Client: What is the target, and how does the starting design sit on it?

The target is a bacterial transcriptional regulator of the ArsR family: MEFDSAISAFSALSQETRLQALRLLVKKGPGGLSAGALAEALGVSAPTMSFHLKELANAGLVLSRKTGRSVIYAADYAGVRALVDFLLADCCQGDPRLCGPYVIKEKQETAV

The starting design is an 89-residue minibinder: SNAYEELVEQFERAFENASEEERRRMGSRAMERLEEALDRIIERLREENGDNEELLRRRRRVKDLIKEFIAELMQEGMERVRERRRRRQ

Co-folded model of the target and the binder:
């Protein structure tokens, strides 16, 4: 993920309702939730929630699908993982051992 | 696939061979790196957009919530390492 993409994702999350919606969808898993269910859970109107969910989808953080007349939203794991990987790796100063709770396969040098 | 489970499993794998003290150090370092990265993003947005005080306050609140969420994922990963070790005993 590039820095500009991380900025876009962070900007989409720079609203408390959008962040809380993403957290609920991550925990819900692939079954997802409708805009109405999220609106009820978070105490906002359904039209307001639908706008927020479009912002998250445009940033690559949620996916939508149609089920009959309803639209169901779920977390986009690839997008969420890419953001988490960027945030944890970006400060590594080019040293993979400093970036890598996900990459611990390298042989480590030991200083005595 | 379940995004929560995949993220927690990644942290579990990162911690699986670490001692309790090592996991605490790894977690603290990861949180420091996370804060630094988020502060860089917020500063870049401030520089490019000239954010007003309310928008900056909102972004800092989002930073805190993101930190809380990632800490939750790491803690769950650490607990799974602990649970796996109990089953072996």
């Amino acid at each position: 993920m590039e820095f500009d993409s991380a900025i876009s994702a962070f900007s989409a999350l720079s609203q408390e309702t959008r962040l809380q919606a993403l957290r609920l969808l991550v925990k819900k898993g692939p079954g997802g939730l409708s805009a109405g269910a999220l609106a009820e859970a978070l105490g906002v109107s359904a039209p307001t929630m639908s706008f927020h969910l479009k912002e998250l989808a445009n940033a690559g953080l949620v996916l939508s699908r149609k089920t009959g007349r309803s639209v169901i939203y779920a977390a986009d794991y690839a997008g969420v993982r890419a953001l988490v990987d960027f945030l944890l790796a970006d400060c590594c100063q080019g040293d993979p051992r400093l970036c890598g709770p996900y990459v611990i396969k390298e042989k480590q040098e030991t200083a005595v | 696939s379940n995004a929560y489970e995949e993220l927690v499993e990644q942290f579990e794998r990162a911690f699986e061979n670490a001692s309790e003290e090592e996991r605490r150090r790894m977690g603290s370092r990861a949180m420091e790196r996370l804060e630094e990265a988020l502060d860089r993003i917020i500063e870049r947005l401030r520089e490019e957009n000239g954010d007003n005080e309310e928008l900056l306050r909102r972004r800092r609140r989002v930073k805190d919530l993101i930190k809380e969420f990632i800490a939750e994922l790491m803690q769950e990963g650490m607990e799974r390492v602990r649970e796996r070790r109990r089953r072996r005993q």

Consultant: Every structure and outcome here is a computed prediction, not a measurement. The binder uses three helices. On the first, Y4 lies against target V26 and K27, while A3, E6 and L7 gather around target Y77. On the second, L34, L38, I41 and L45 cover a hydrophobic surface that includes target I7, F10 and L87. The third runs past target F10, S14 and L19, and its E72 forms salt bridges with target R23 and K27.

Client: True or false: I66L makes the design a weaker binder.

Consultant: False, it is predicted to bind more strongly. On the third helix, I66 rests against target F10 and L19, whereas leucine only grazes those residues and target L87. The contacts don't explain the gain, though leucine generally suits a helix better than isoleucine. I66L is carried forward.

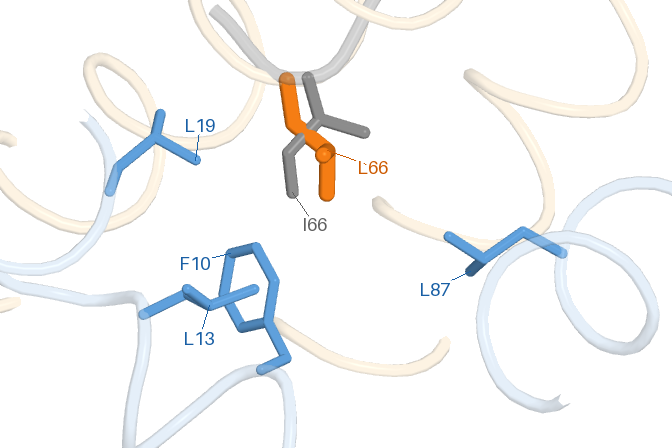
I66L is shown with target F10, L13, L19 and L87, with the old side chain gray, the new one orange and target residues blue. The close-ups each come from a single predicted structure, whose polar contacts are dashed; the description keeps to bonds found in a majority of the models.

Client: Would you tag E6R/L65M as better, worse or a tie?

Consultant: Better, in the prediction. Arginine at binder position 6 lies against target Y77, as glutamate does. At 65, methionine keeps target L19 and trades target E16 for R23, and elsewhere binder A3 gains a backbone hydrogen bond to target V26. Arginine can stack on aromatic rings and methionine is flexible, so either could help. Both join the best design so far.

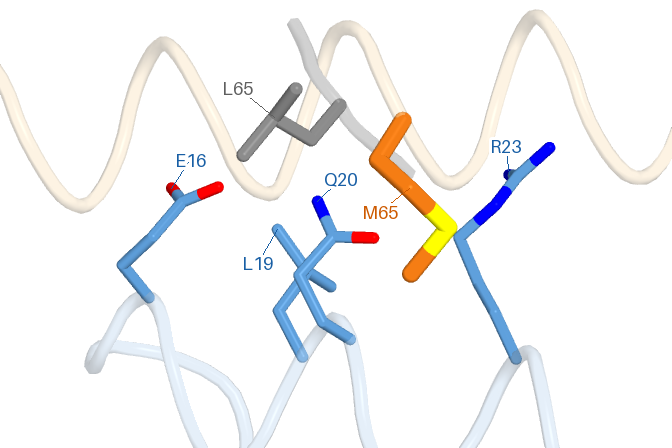
L65M is shown with target E16, L19, Q20 and R23.

Client: Does the A3L variant retain less affinity than the best design so far?

Consultant: Yes, it is predicted to retain far less. Like A3, the leucine meets target V26 and Y77, and it also reaches target V80. But binder positions 3 and 4 lose their backbone hydrogen bonds to V26, and binder N2 lets go of target K27. The extra bulk probably pries the start of the helix away.

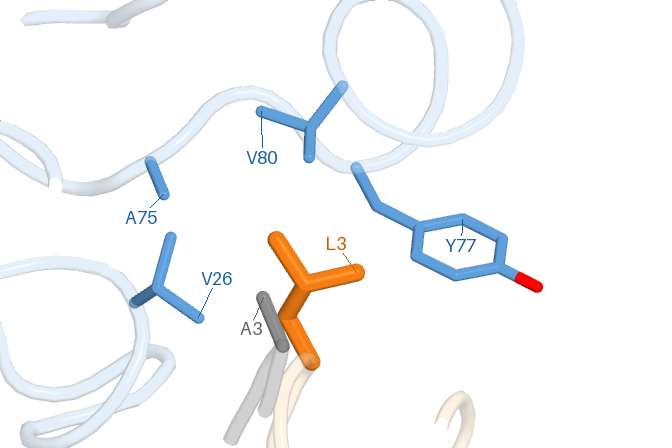
A3L is shown with target V26, A75, Y77 and V80.

Client: Is R6I/N17E favourable or unfavourable for binding?

Consultant: Unfavourable, by the prediction. Isoleucine still touches target Y77, and binder loop position 17 has no steady contact before or after. Binder N2 and A3 lose their hydrogen bonds to target K27 and V26. Losing arginine is a plausible cause, but N17E could contribute.

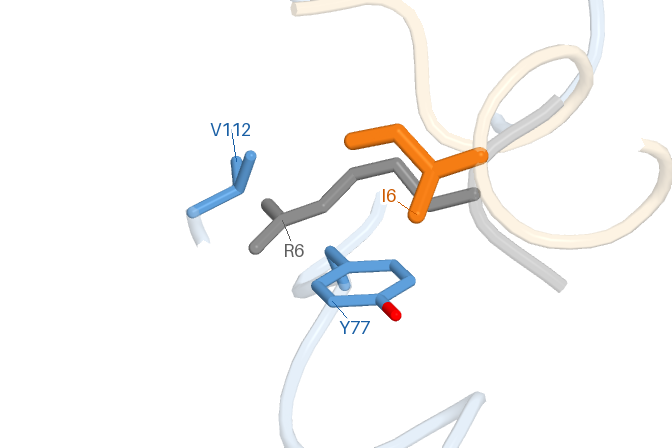
R6I is shown with target Y77 and V112.

Client: In the model, does R6Q tighten or loosen the complex?

Consultant: It loosens the modelled complex. Glutamine stays against target Y77, while binder M65 loses target R23 and binder I70 loses target V84. This lone change shows that arginine is preferred over glutamine, perhaps because its flat, charged tip suits the tyrosine ring.

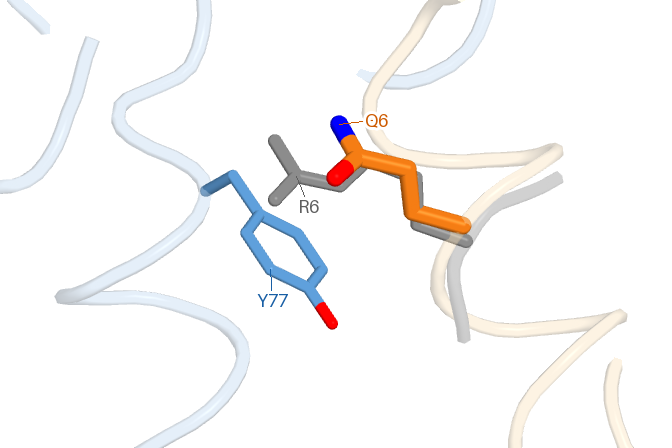
R6Q is shown with target Y77.

Client: True or false: R6F/R33Y weakens binding.

Consultant: True, predicted binding is far weaker. Phenylalanine keeps target Y77 and adds target R81, but binder L7 loses both, as though the ring crowds it out. On the second helix, position 33 moves from target Y102 to D90 and C91. Either change could be responsible.

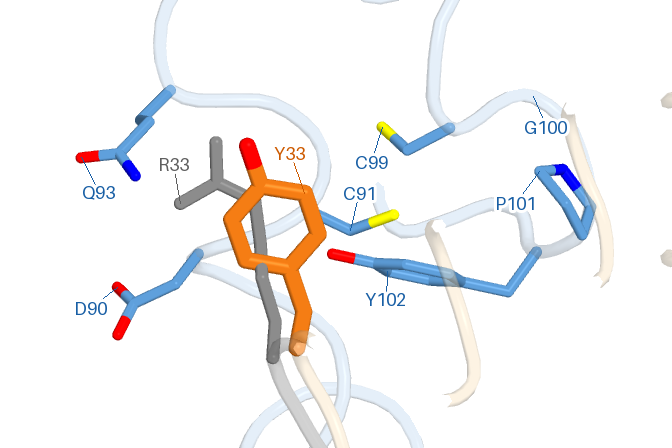
R33Y is shown with target D90, C91, Q93, C99 and Y102, among others.

Client: Is R33K better, worse or a tie?

Consultant: A predicted tie. Binder R33 rests on target Y102, while lysine keeps the charge but only brushes target L87. The Y102 contact seems dispensable, and the best design so far keeps R33.

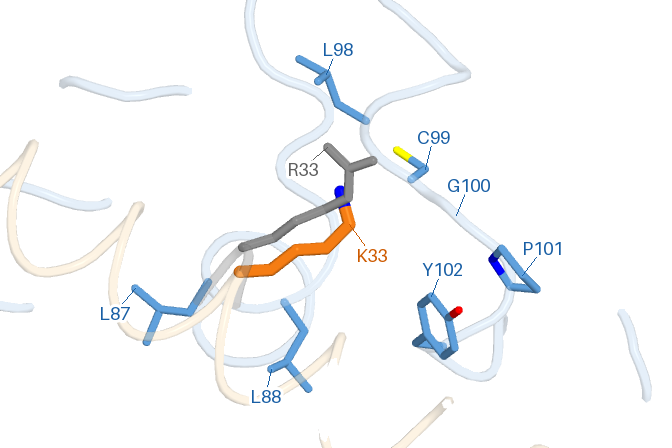
R33K is shown with target L87, L88 and the stretch from L98 to Y102.

Client: Does Q10M/E32K retain less affinity?

Consultant: No, its expected affinity is about the same. Methionine stays against target R81 but cannot keep the hydrogen bond that binder Q10 makes there. Binder position 32 has no steady contact with either charge. That bond appears to add little, unless the changes offset each other. Neither is kept.

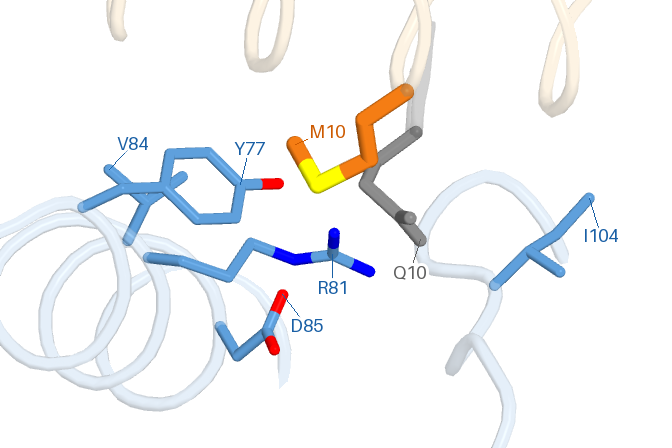
Q10M is shown with target Y77, R81, V84, D85 and I104.

Client: Would you call A18W/R58L favourable or unfavourable?

Consultant: Strongly unfavourable in the prediction, and the variant has no reliable placement on the target. Beforehand, binder loop residue A18 makes no steady contact, and R58, on the third helix, only skims target S14. Both changes add hydrophobic side chains, which might disturb the binder itself, but the contacts offer no explanation.

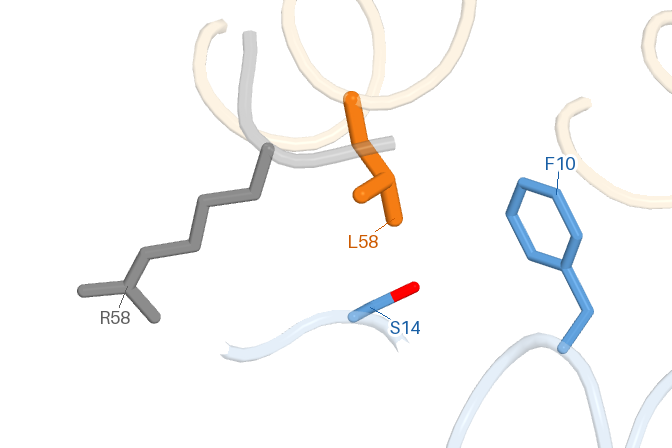
R58L is shown with target F10 and S14, with the variant laid onto the earlier design's pose.

Client: Does A3L/R40E tighten or loosen the modelled complex?

Consultant: It loosens it greatly. Leucine again spreads to target V80, now also touching target A75, and loses the backbone bond to target V26. At binder position 40, glutamate settles against target F3, which arginine hardly reaches. A3L does comparable harm alone, so it is the likely cause.

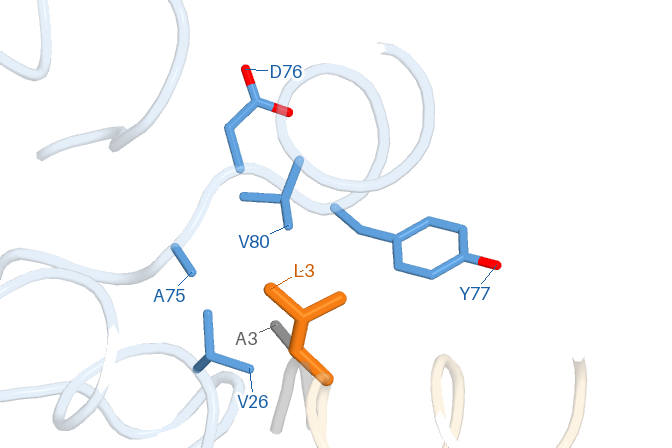
A3L is shown with target V26, A75, D76, Y77 and V80.

Client: True or false: Y4F/E68Q makes a weaker binder.

Consultant: False; predicted binding barely shifts. Like Y4, phenylalanine lies against target V26 and K27 and keeps the backbone bond to V26, so the hydroxyl looks unnecessary. Binder position 68 gives up only a faint contact with target R23. The best design so far stays as it is.

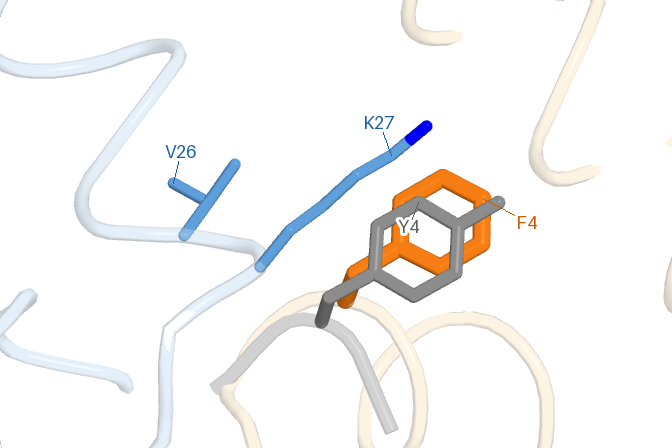
Y4F is shown with target V26 and K27.

Client: Better, worse or a tie for A3Y/F15I?

Consultant: Far worse, as predicted. Tyrosine keeps target Y77 but leaves target V26 for G29, P30 and A75, and the binder shifts on the target. Binder position 15 has no steady contact either way. F15I might affect the fold, but the result fits the idea that position 3 has little room.

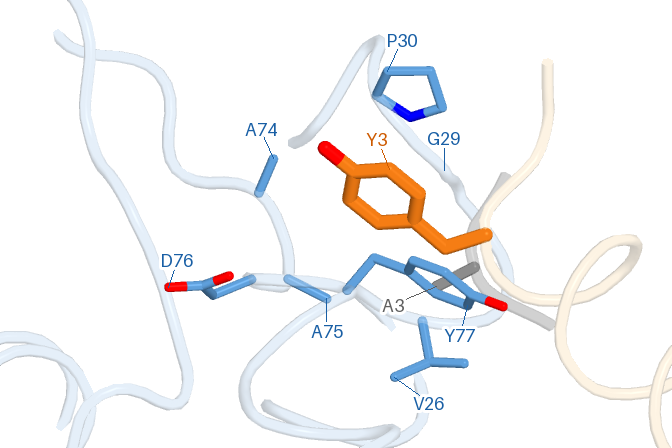
A3Y is shown with target V26, G29, P30 and the stretch from A74 to Y77.

Client: Does F15Y/L34K hold less affinity than the best design so far?

Consultant: Yes, it is expected to hold less. Binder L34 sits against target L87, whereas lysine only grazes target L87, L88 and C91. Binder position 15 still makes no steady contact. A charge beside those leucines is the likelier problem, although the changes aren't separated.

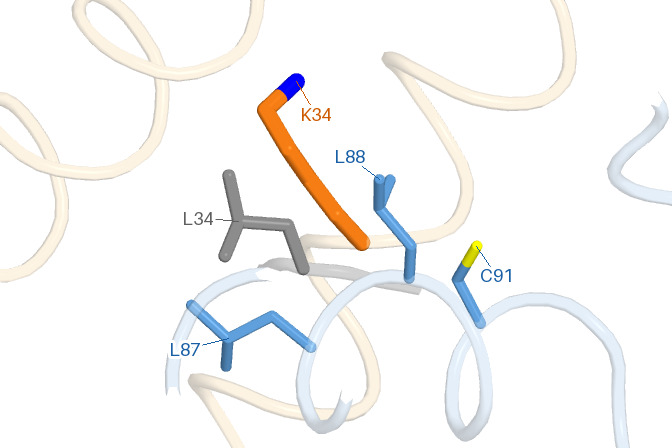
L34K is shown with target L87, L88 and C91.

Client: Is M65D/I70W favourable or unfavourable?

Consultant: The prediction is strongly unfavourable. Aspartate all but loses methionine's hold on target L19 and R23. Binder I70 touches target V84 and L88, while tryptophan reaches target F10, V80, L83, V84 and L87. The binder shifts, and its A37 and L38 lose L87. The large ring may displace the second helix, and a short, charged side chain probably suits L19 poorly.

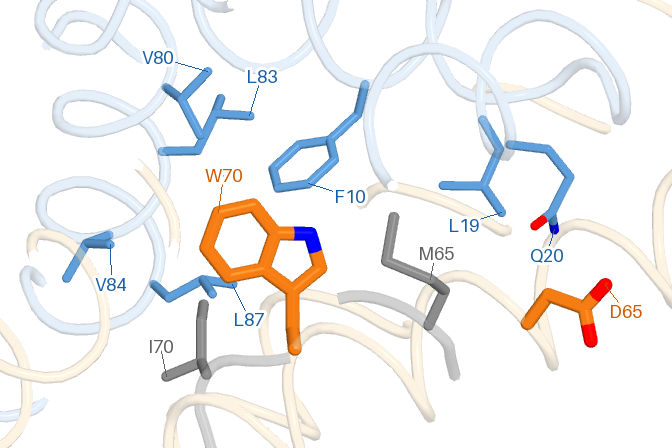
M65D and I70W are shown with target F10, L19, Q20, V80, L83, V84 and L87.

Client: Does the model show N2F/L34F tightening or loosening the complex?

Consultant: Loosening it, by a wide margin. Binder N2, just ahead of the first helix, hydrogen-bonds to the backbone of target K27. Phenylalanine cannot, and moves to target P30, while binder A3 loses target V26. At 34, the ring keeps target L87 and adds L88. Disruption at the binder's tip is plausible, but so is excess bulk at 34.

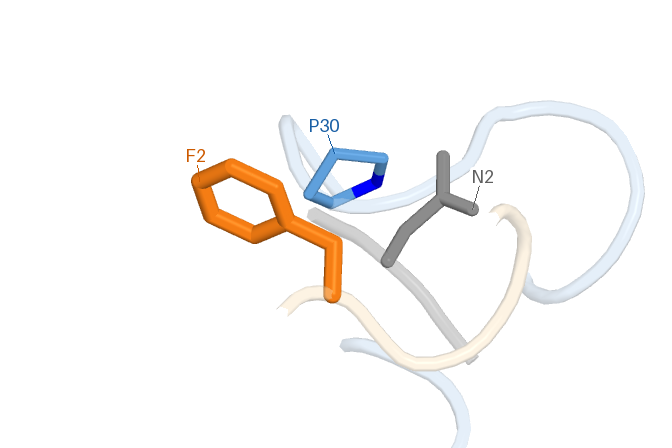
N2F is shown with target P30, with the old binder laid onto the new pose.

Client: True or false: A14W/R29V weakens the binder's hold.

Consultant: False; the modelled hold is about the same. Binder A14 has no steady contact, while tryptophan reaches G100, P101 and I104 in the target's tail. Valine drops binder R29's slight contact with target C99, and binder I70 loses target V84 and L88. The tail may offer little, or gains and losses may cancel. Neither change is kept.

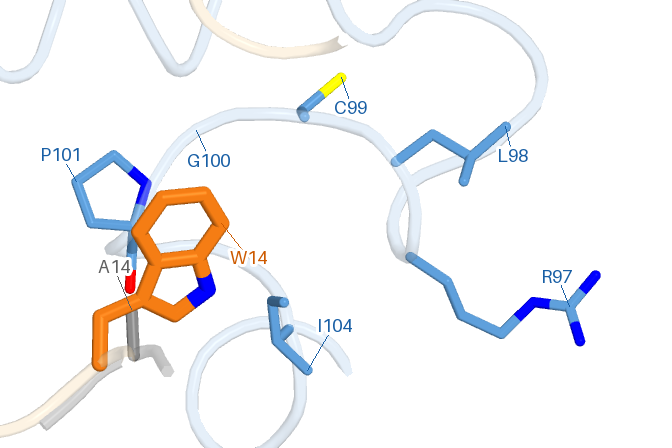
A14W is shown with target R97, L98, C99, G100, P101 and I104.

Client: How would you tag R33M/F69R?

Consultant: Far worse in the prediction, with no dependable binding position. Beforehand, binder R33 touches target Y102 and binder F69 rests on target V26. Since R33K gives up Y102 harmlessly, suspicion falls on F69R, which replaces a hydrophobic ring with a positive charge near target R23 and K27. That remains an inference.

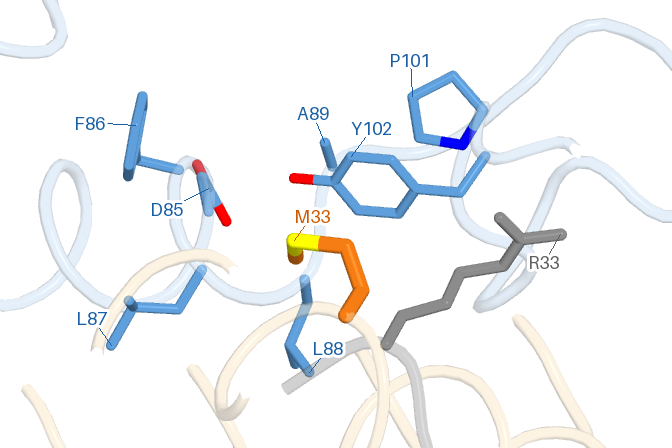
R33M is shown with target D85 through A89, P101 and Y102, with the variant laid onto the earlier design's pose.

Client: Does L34I/R59H retain less affinity?

Consultant: No, it is predicted to hold more. Isoleucine keeps target L87 and adds L88. Histidine keeps arginine's contact with target F10 and adds a hydrogen bond to target S14, whose backbone now bonds to binder R58. Binder A3 loses its backbone bond to target V26, so that bond is not essential. Both changes look complementary to their surroundings, and they are carried forward with the credit undivided.

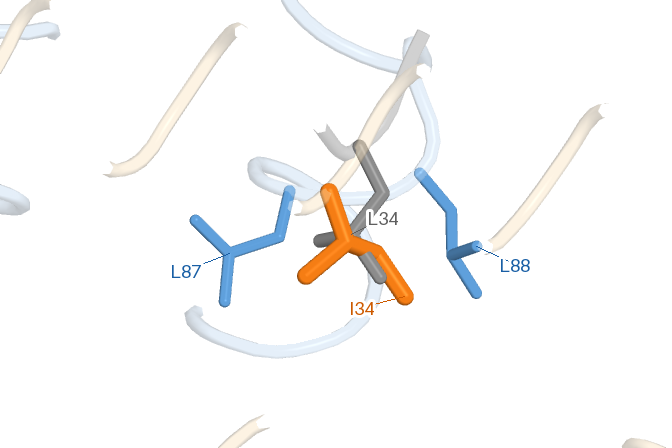
L34I is shown with target L87 and L88.

Client: Which design comes out best overall?

Consultant: The one carrying E6R/L34I/R59H/L65M/I66L. It is predicted to bind far better than the start, with a confidently modelled interface.

Its sequence is: SNAYERLVEQFERAFENASEEERRRMGSRAMERIEEALDRIIERLREENGDNEELLRRHRRVKDMLKEFIAELMQEGMERVRERRRRRQ

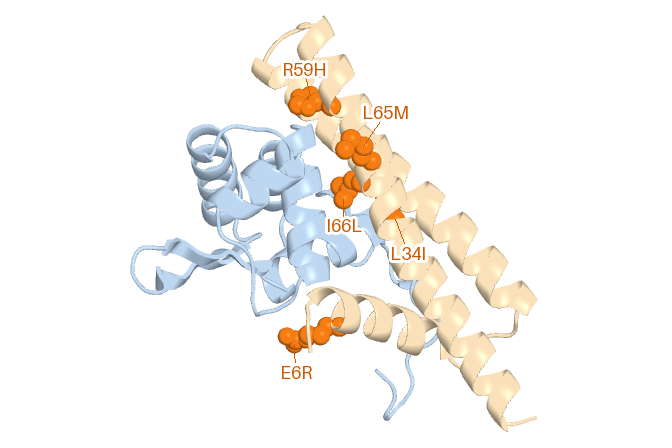
The whole final complex is shown, with the target pale blue, the binder pale orange and side chains that differ from the start as orange spheres.

Client: So what does this target want from a binder?

Consultant: The predictions favour hydrophobic side chains of moderate size over target F10, L19, L87 and L88, supplied by binder I34, L38, I41, I42, L45, M65 and L66, with I70 on target V84. Several of these are never varied, so their role is read from the structure. Near target V26 and Y77, the preference is for a small residue at 3, aromatic rings at 4 and probably 69, and arginine at 6. Around that core, the best design places H59 and R58 at target S14, R44 and R61 opposite target D4 and E16, and E72 opposite target R23 and K27.

Above all, the predictions argue against bulk at position 3. Less certainly, since these changes come in pairs, they disfavour charges at 34, 65 and 69, and large rings at 2, 6, 34 and 70. They favour contacts that fit without dislodging their neighbours.